User: An aspartate on a helix marks the site where my antibody Fv is modelled against methylmalonyl-CoA epimerase from Chlorobiales.

Target: MLVRIDHVAIAVRSIDAALATFSQLLGTEVLRITIEELPQHHVRVAFLSLGETRIEFLEPLSAQSPVAKFLDKHGEGLHHLAFASTNLEQDLHAAQKHGFQALSAPMRGAEQALVSFLHPKDLHGVLVELLEKAKPDLPPTA

Starting Fv: VH: QVQLVQSGAEMKKPGASVKVSCKASGYISLFQLIHWVRQAPGQGLEWMGWILLYNGETNYAQKFQDWVTMTRDTSINTAYMELRLRSDDTAVYYCAREVRRYDGISLEDWGQGTLVTVSS VL: DIQMTQSPSFLSASVGDRVTITCRASQGISNNLAWYQQKPGKAPKLLIYAASNLQRGVPSRFGGSGSGTEFTLTISSLQPEDFATYYCQQYRNLPWTFGPGTKVEIK

The two are predicted to dock like this:
């Protein structure tokens, strides 16, 4: 079952520049960020948590990155919308039954989540990610 | 791979100040925290506080609030800890980088430590 | 402040032994606990975060468990390089606090 918006992803040239900009807009909540490199996808990812959802910043690690190609074509901007799934295999199967095209079989993404992307042609031009991961138990304030 | 390299050992008298540097190499975000932790000889680890490299925001343990000043120079990816020394401040002083993951927080990368000896 | 205690303070063991170190928090910290290894003259090295998550590059013979106020670090088959002092550390509340350490020595 798809239960929430997990994140809105933004393609950026620099995570630190984006964090500087968004920290001015959002105040001083930058202490709730996580950063991870995914060399197999040629991308660095940062999450900025906001209540029950988050902003994901995607920075390319090389010209081979799909994010680098996005930046070349579109510049910086909204990249994808992600929904949290309680059972990715089941939710992906249900989506395919309704005619949504999966771009790949489930694979490991950021935070060791199982992920699959749906083709934007079926979603009004929006790239959609479905993901399943274990729930975090981080400190309330830090 | 991130490496933290600290300045060398210092010998000081009570009432003097010491300023320990911690230079990061490899990828480090200015939005990650640098923590300072000390260890008196033969003793355990004591958390002193953190600094956010981006804007210099700090949080000090209450014990050190009137004695420590943490600063940074983002142009050289360097954090500093300055301490006004008392006779019981002999310790190894470490800097460490906080890594916040979705499933936990830790001090993943540590400097090699800086011995500060306070003798009268 | 959250006080952390460890037992035993000192442990003598042989290569191949199973070693268990206990850490206790003075109040509930959920799973917000890390374990560090420290050898003489060296900085601490992260072993485990979130009570049970093995840090990348740490051998699988290390394991952690617990939640709330009681936690354990286990070394399933002690190796020569494992003779060190082990610290638990809570990250639930500032100030962050460490246990007093458990020294593991060769028998």

How are mutants compared?

Expert: Computation, not measurement, supplies every structure and every verdict on binding. Each mutant is compared with the parent sequence, the best design so far, which changes only when a mutant improves on it. Numbering is sequential along each chain. Binder residues carry VH or VL; unmarked residues are the target's.

User: VH Tyr54 rests on Ala20, VH Tyr102 hydrogen-bonds to Glu111's backbone, and VL Arg92 grazes the target's tail, Asp137 to Pro140. Is VH Y54G and Y102H with VL R92V predicted to bind better, worse or the same?

Expert: Far worse, with no reliable placement on the target. Losing tyrosine packing may contribute, but the three mutations cannot be separated.

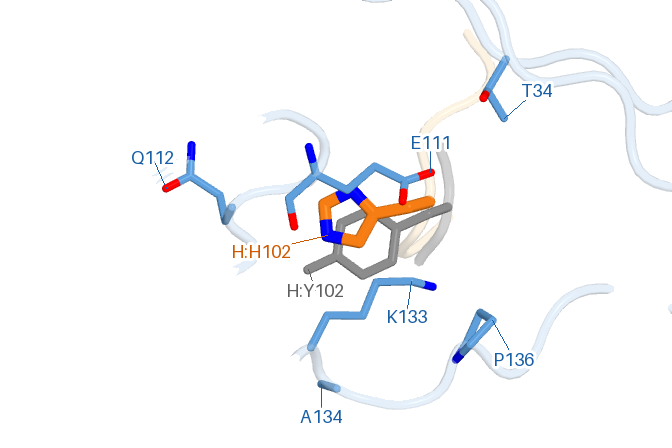
VH Y102H on the parent's pose, with the old side chain gray, the new one orange, and target residues including Glu111 and Gln112 blue. Here and below, any dashes link polar atoms that lie close in one sampled model; the text follows the consensus of the predictions, so the two can differ.

User: VH Ser29 hydrogen-bonds to Asp16, VH Leu33 brushes Leu31, and VL Arg92 skims the tail. Rate VH S29A and L33Y with VL R92I: helps, hurts or neutral?

Expert: Hurts badly in the prediction, and no convincing complex emerges. Alanine lacks the hydroxyl that bonds to Asp16, which is one possible cause.

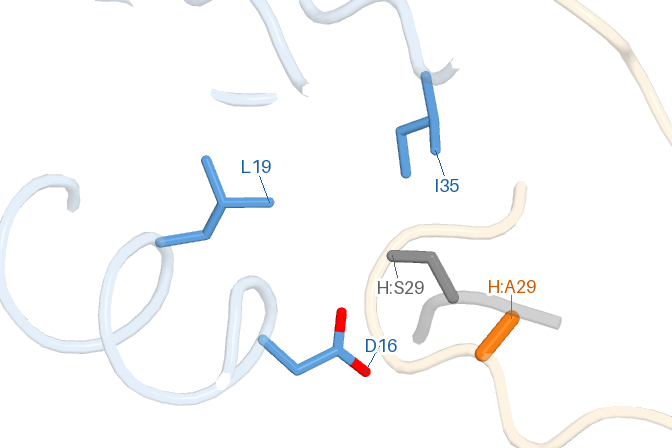
VH S29A on the parent's pose, near Asp16 and Leu19.

User: VH Tyr27 lies against Ile35 and Arg44, VH Tyr54 against Ala20, and VH Tyr102 against Glu111. Would ordering VH Y27I, Y54K and Y102R give me a better binder?

Expert: No, a far worse one is predicted, its position uncertain. Trading three aromatic rings for a branched side chain and two positive charges may sacrifice too much packing.

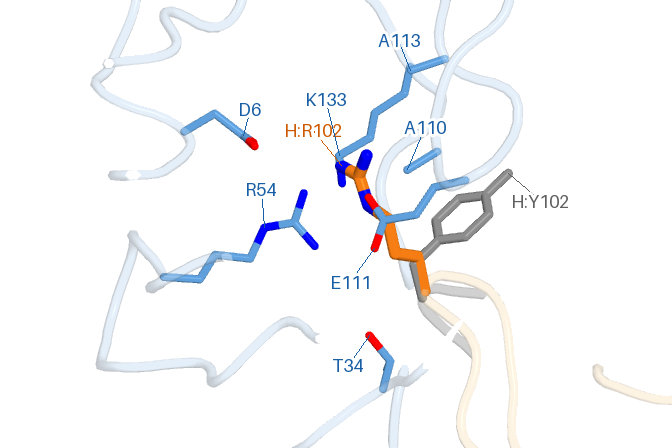
VH Y102R on the parent's pose, near Arg54, Glu111 and Lys133.

User: VH Phe31 nestles among Asp16, Leu19, Ala20 and Ile33. What does VH F31Y do to affinity, together with VH Y27I and Y102R at the Ile35 and Glu111 contacts?

Expert: Lowers predicted affinity sharply, leaving no dependable pose. A hydroxyl may be costly to bury in that largely nonpolar niche, though the other two mutations also appear in the previous mutant.

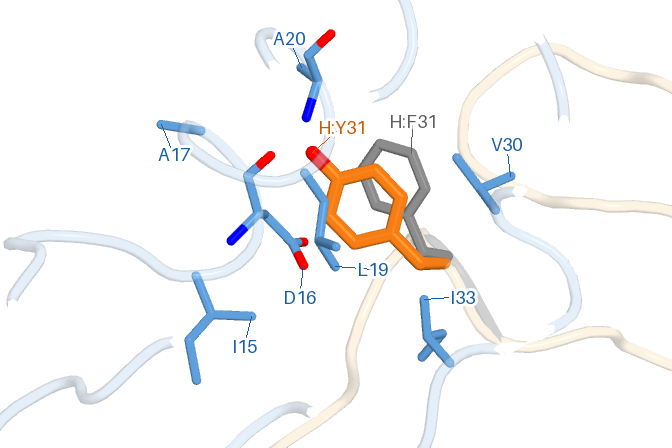
VH F31Y on the parent's pose, among Asp16, Leu19, Ala20 and Ile33.

User: VH Ser29 bonds to Asp16, VH Leu52 meets Leu31, and VH Gly104 just reaches Leu138. Does combining VH S29T, L52G and G104D reduce binding?

Expert: Yes, it greatly reduces modelled binding. No trustworthy contacts remain to explain it, though adding one glycine and removing another could reshape both loops.

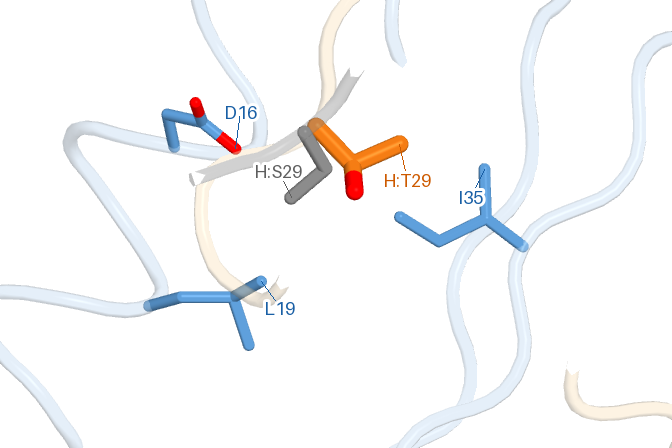
VH S29T on the parent's pose, near Asp16 and Ile35.

User: VH Tyr54 touches Ala20, VH Tyr102 bonds to Glu111, and VL Tyr91 leans on Pro139. Is VH Y54M and Y102F with VL Y91D better, worse or the same?

Expert: Far worse, as computed. The pose moves, and VH Met54 and VL Asp91 find no lasting partners. VH Phe102 still meets Glu111 but lacks the hydrogen bond. Contacts lost elsewhere with Ile35 and the tail probably add to the cost.

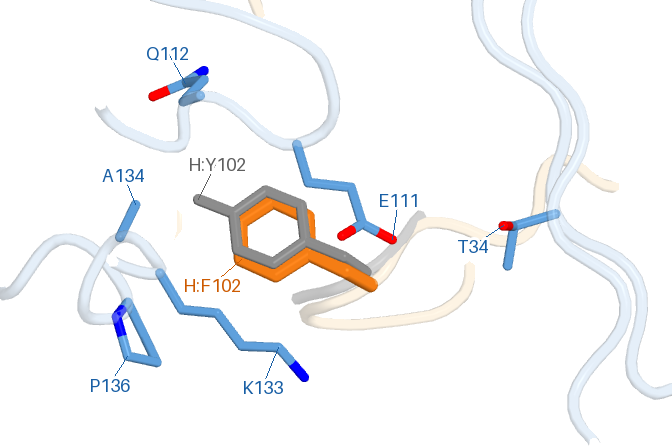
VH Y102F beside Glu111, Gln112 and Pro136.

User: VH Tyr27 covers Ile35 and Arg44, while VH Ile105 and VL Tyr91 share Pro139. How do you rate VH Y27G and I105R with VL Y91E?

Expert: It hurts predicted binding. VH Gly27's backbone bonds to Arg44, and VH Arg105 bonds to Thr141, which VL Glu91 grazes. These apparently fail to repay the packing lost along Arg32, Ile33 and Ile35.

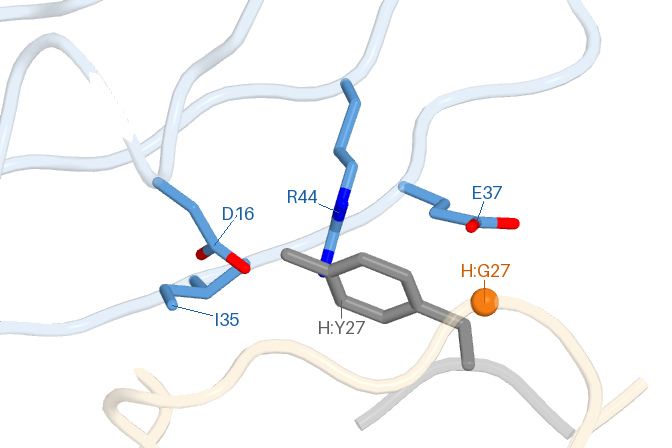
VH Y27G beside Ile35, Glu37 and Arg44.

User: VH Gln32 contacts Ile35, VH Ile105 contacts Pro139, and VL Gln55 has no regular partner. Would VH Q32H and I105V with VL Q55H give me a better binder?

Expert: No, a roughly equivalent one is expected. VH Val105 keeps the Pro139 contact, VH His32 only brushes Ile35, and VL His55 stays unengaged. A smaller nonpolar side chain seems sufficient against the proline.

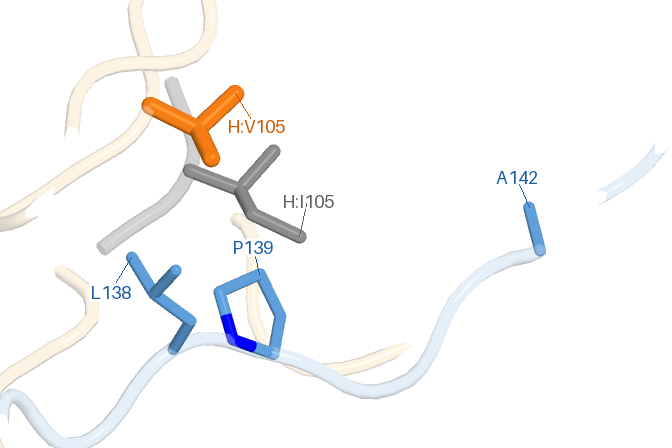
VH I105V beside Leu138 and Pro139.

User: VH Ile28 skims Asp16, VH Phe31 fills the niche by Leu19, and VH Gln32 meets Ile35. What do VH I28T, F31W and Q32H do to affinity?

Expert: They lower computed affinity steeply, and the Fv has no settled position. VH Q32H is tolerated in the previous mutant, so suspicion falls on tryptophan's bulk, without excluding VH I28T.

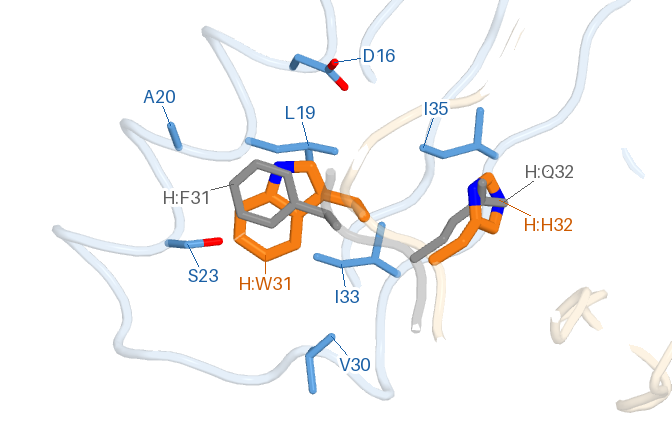
VH F31W and Q32H near Leu19, Ile33 and Ile35.

User: VL Asn53 makes no consistent contact, VL Tyr91 touches Pro139, and VL Arg92 grazes the tail. Do VL N53S, Y91N and R92E reduce binding?

Expert: No, predicted binding roughly holds. None of the new residues steadily engages the target, and the shifted pose drops the VH Tyr102 bond to Glu111 and the VH Ile105 contact with Pro139. This suggests the tail contacts are dispensable.

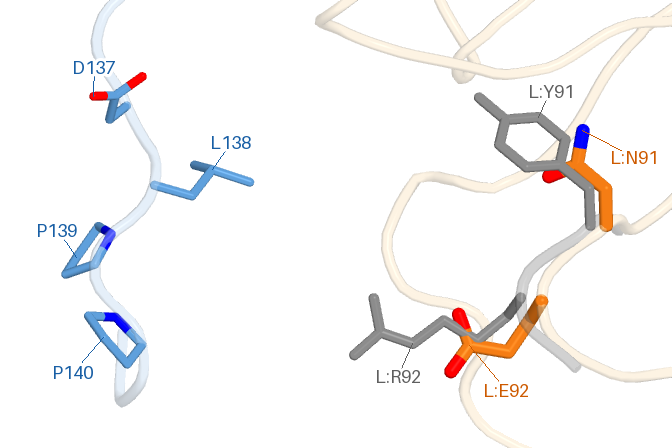
VL R92E and Y91N beside Asp137 through Pro140.

User: VH Phe31 sits against the Asp16 helix, VH Tyr102 against Glu111, and VH Gly104 lightly against Leu138. Is VH F31I, Y102N and G104R better, worse or the same?

Expert: Far worse by prediction, with no credible docking. Isoleucine may not fill the space as a flat ring does, although that mutation is not isolated.

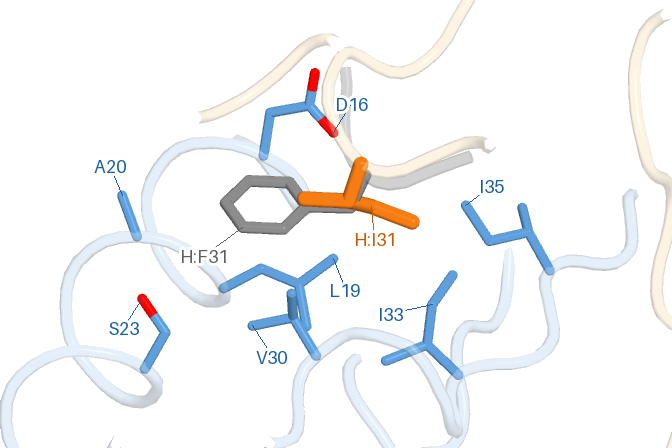
VH F31I on the parent's pose, near Leu19, Ala20 and Ile33.

User: VH Leu52 contacts Leu31, VH Tyr54 contacts Ala20, and VL Tyr91 contacts Pro139. Rate VH L52G and Y54E with VL Y91W.

Expert: Hurts modelled binding severely, leaving the arrangement unresolved. Stripping two packing side chains from one VH loop is a plausible reason.

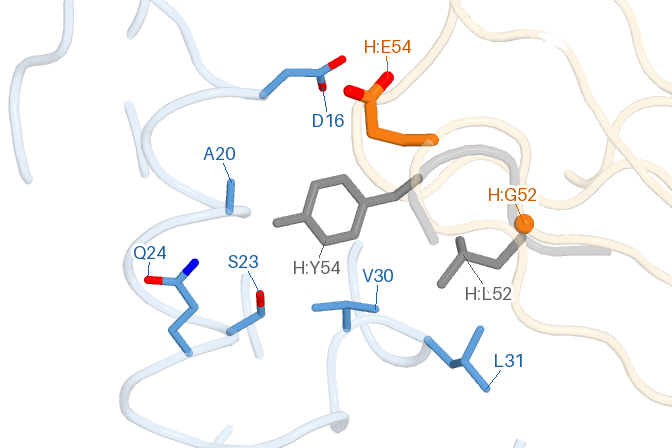
VH Y54E and L52G on the parent's pose, near Ala20 and Leu31.

User: VH Asn55, VH Glu57 and VL Gln55 all lack stable target contacts. Would ordering VH N55Y and E57K with VL Q55H give me a better binder?

Expert: Yes, a better binder is predicted, and all three mutations enter the parent sequence. VH Tyr55 lies over Glu29 and Val30, hydrogen-bonding to Ser23 and Val30's backbone. VH Lys57 forms a salt bridge with Glu29 and touches Leu31. VL His55 remains idle, so the gain probably comes from the VH pair, which adds reach and a complementary charge.

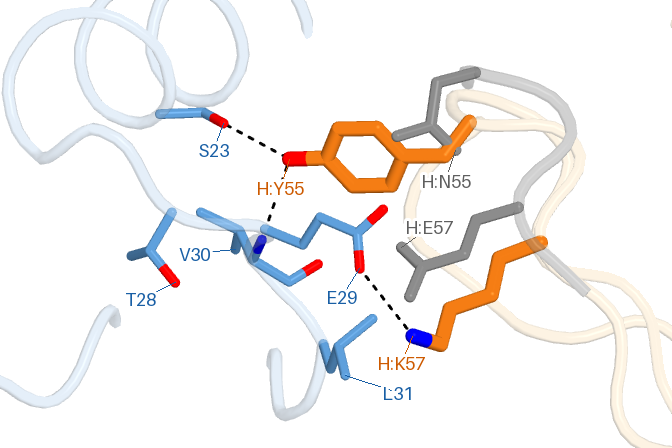
VH N55Y and E57K beside Ser23, Glu29, Val30 and Leu31.

User: VH Tyr55 now makes those bonds, VH Tyr102 contacts Glu111, Gln112 and Pro136, and VL Tyr91 meets Pro139. What do VH Y55F and Y102N with VL Y91N do to affinity?

Expert: Nothing meaningful; computed affinity holds steady, and the parent sequence stays. VH Phe55 loses the hydrogen bonds but still touches Glu29, VH Asn102 grazes Ser49, Arg54 and Lys133, and VL Asn91 is unengaged. New packing in a shifted pose may offset the losses.

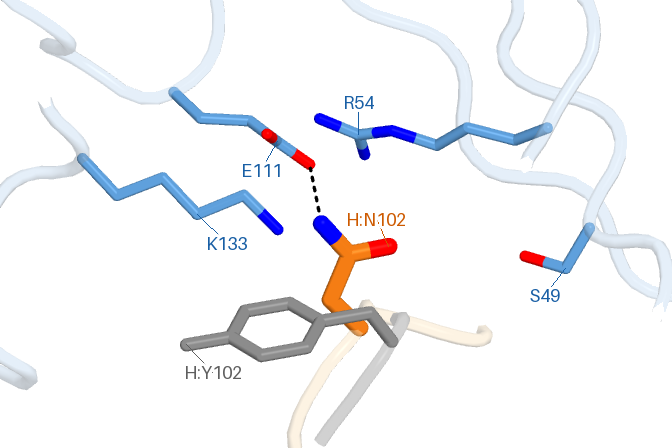
VH Y102N near Ser49, Arg54 and Lys133, with the parent laid onto the new pose.

User: VH Ile28 brushes Asp16, VH Val99 has no steady partner, and VH Tyr102 still bonds to Glu111. Do VH I28A, V99I and Y102E reduce binding?

Expert: No, they increase predicted binding and join the parent sequence. VH Ala28 is unengaged, VH Ile99 skims Ile33 and Thr34, and VH Glu102 lightly touches Arg32, Ser49, Arg54 and Lys133. The pose shifts, bringing VH Phe31 onto Leu31 and VH Trp50 onto Val30. An acid probably suits that basic patch, though such faint contacts do not fully explain the gain.

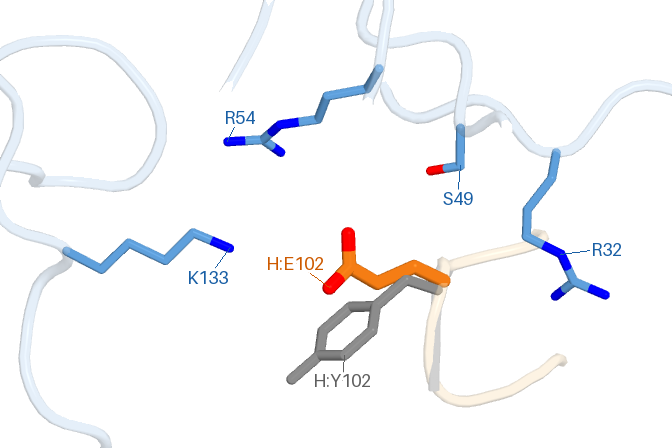
VH Y102E near Arg32, Arg54 and Lys133, with the parent laid onto the new pose.

User: VH Arg100 pairs its backbone with Ile33's and presses against Val30 and the similarly charged Arg32. VH Ile105 grazes Arg32, and VL Tyr91 now lacks a partner. Is VH R100K and I105T with VL Y91N better, worse or the same?

Expert: Better in the prediction, so all three are kept. VH Lys100 preserves the packing and backbone bond, while VH Thr105 and VL Asn91 make no lasting contact. VH Gln32 gains a bond to Ile33's backbone, and VH Glu102 a salt bridge with Arg54. Less repulsion from Arg32 may permit this closer fit.

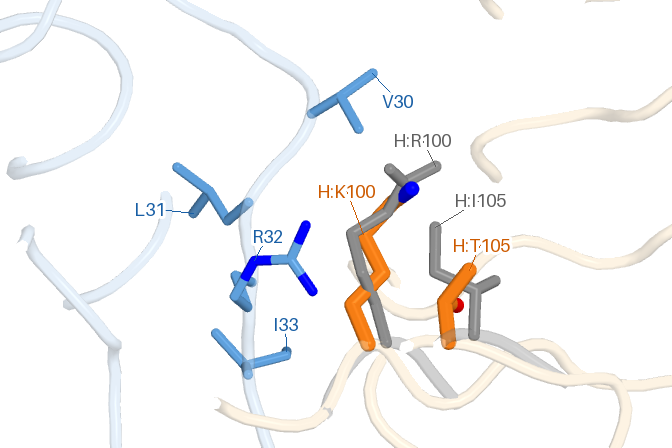
VH R100K and I105T beside Val30, Arg32 and Ile33.

User: Which design is best overall, and what does this target want?

Expert: The best carries VH I28A, N55Y, E57K, V99I, R100K, Y102E and I105T with VL Q55H and Y91N. It is predicted to bind far better than the start, through a confidently modelled interface.

Its sequence: VH: QVQLVQSGAEMKKPGASVKVSCKASGYASLFQLIHWVRQAPGQGLEWMGWILLYYGKTNYAQKFQDWVTMTRDTSINTAYMELRLRSDDTAVYYCAREIKREDGTSLEDWGQGTLVTVSS VL: DIQMTQSPSFLSASVGDRVTITCRASQGISNNLAWYQQKPGKAPKLLIYAASNLHRGVPSRFGGSGSGTEFTLTISSLQPEDFATYYCQQNRNLPWTFGPGTKVEIK

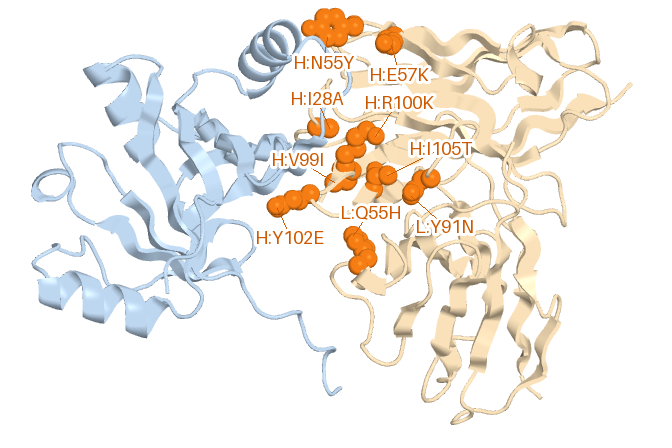
The whole final complex, with the target pale blue, the binder pale orange and the changed side chains as orange spheres.

The predictions favor an interface carried by VH, although grouped mutations leave individual preferences inferred. At the helix, they favor VH Ser29's small hydroxyl and VH Leu30's backbone for Asp16, with aromatic VH Phe31, Tyr54 and Tyr55 along Leu19, Ala20 and Ser23. From Glu29 to Ile35, they favor packing by VH Tyr27, Trp50 and Leu52, with hydrogen bonds from VH Gln32 and the backbones of VH Lys100 and Arg101. Charges do best when complementary: VH Lys57 against Glu29, and VH Glu102 against Arg54 and Lys133.

Contacts with the target's tail appear optional. The predictions argue against crowding Arg32 with another arginine, and against replacing VH Tyr27, Ser29, Phe31, Leu52 or Tyr54, since every mutant that replaces one of them fares worse.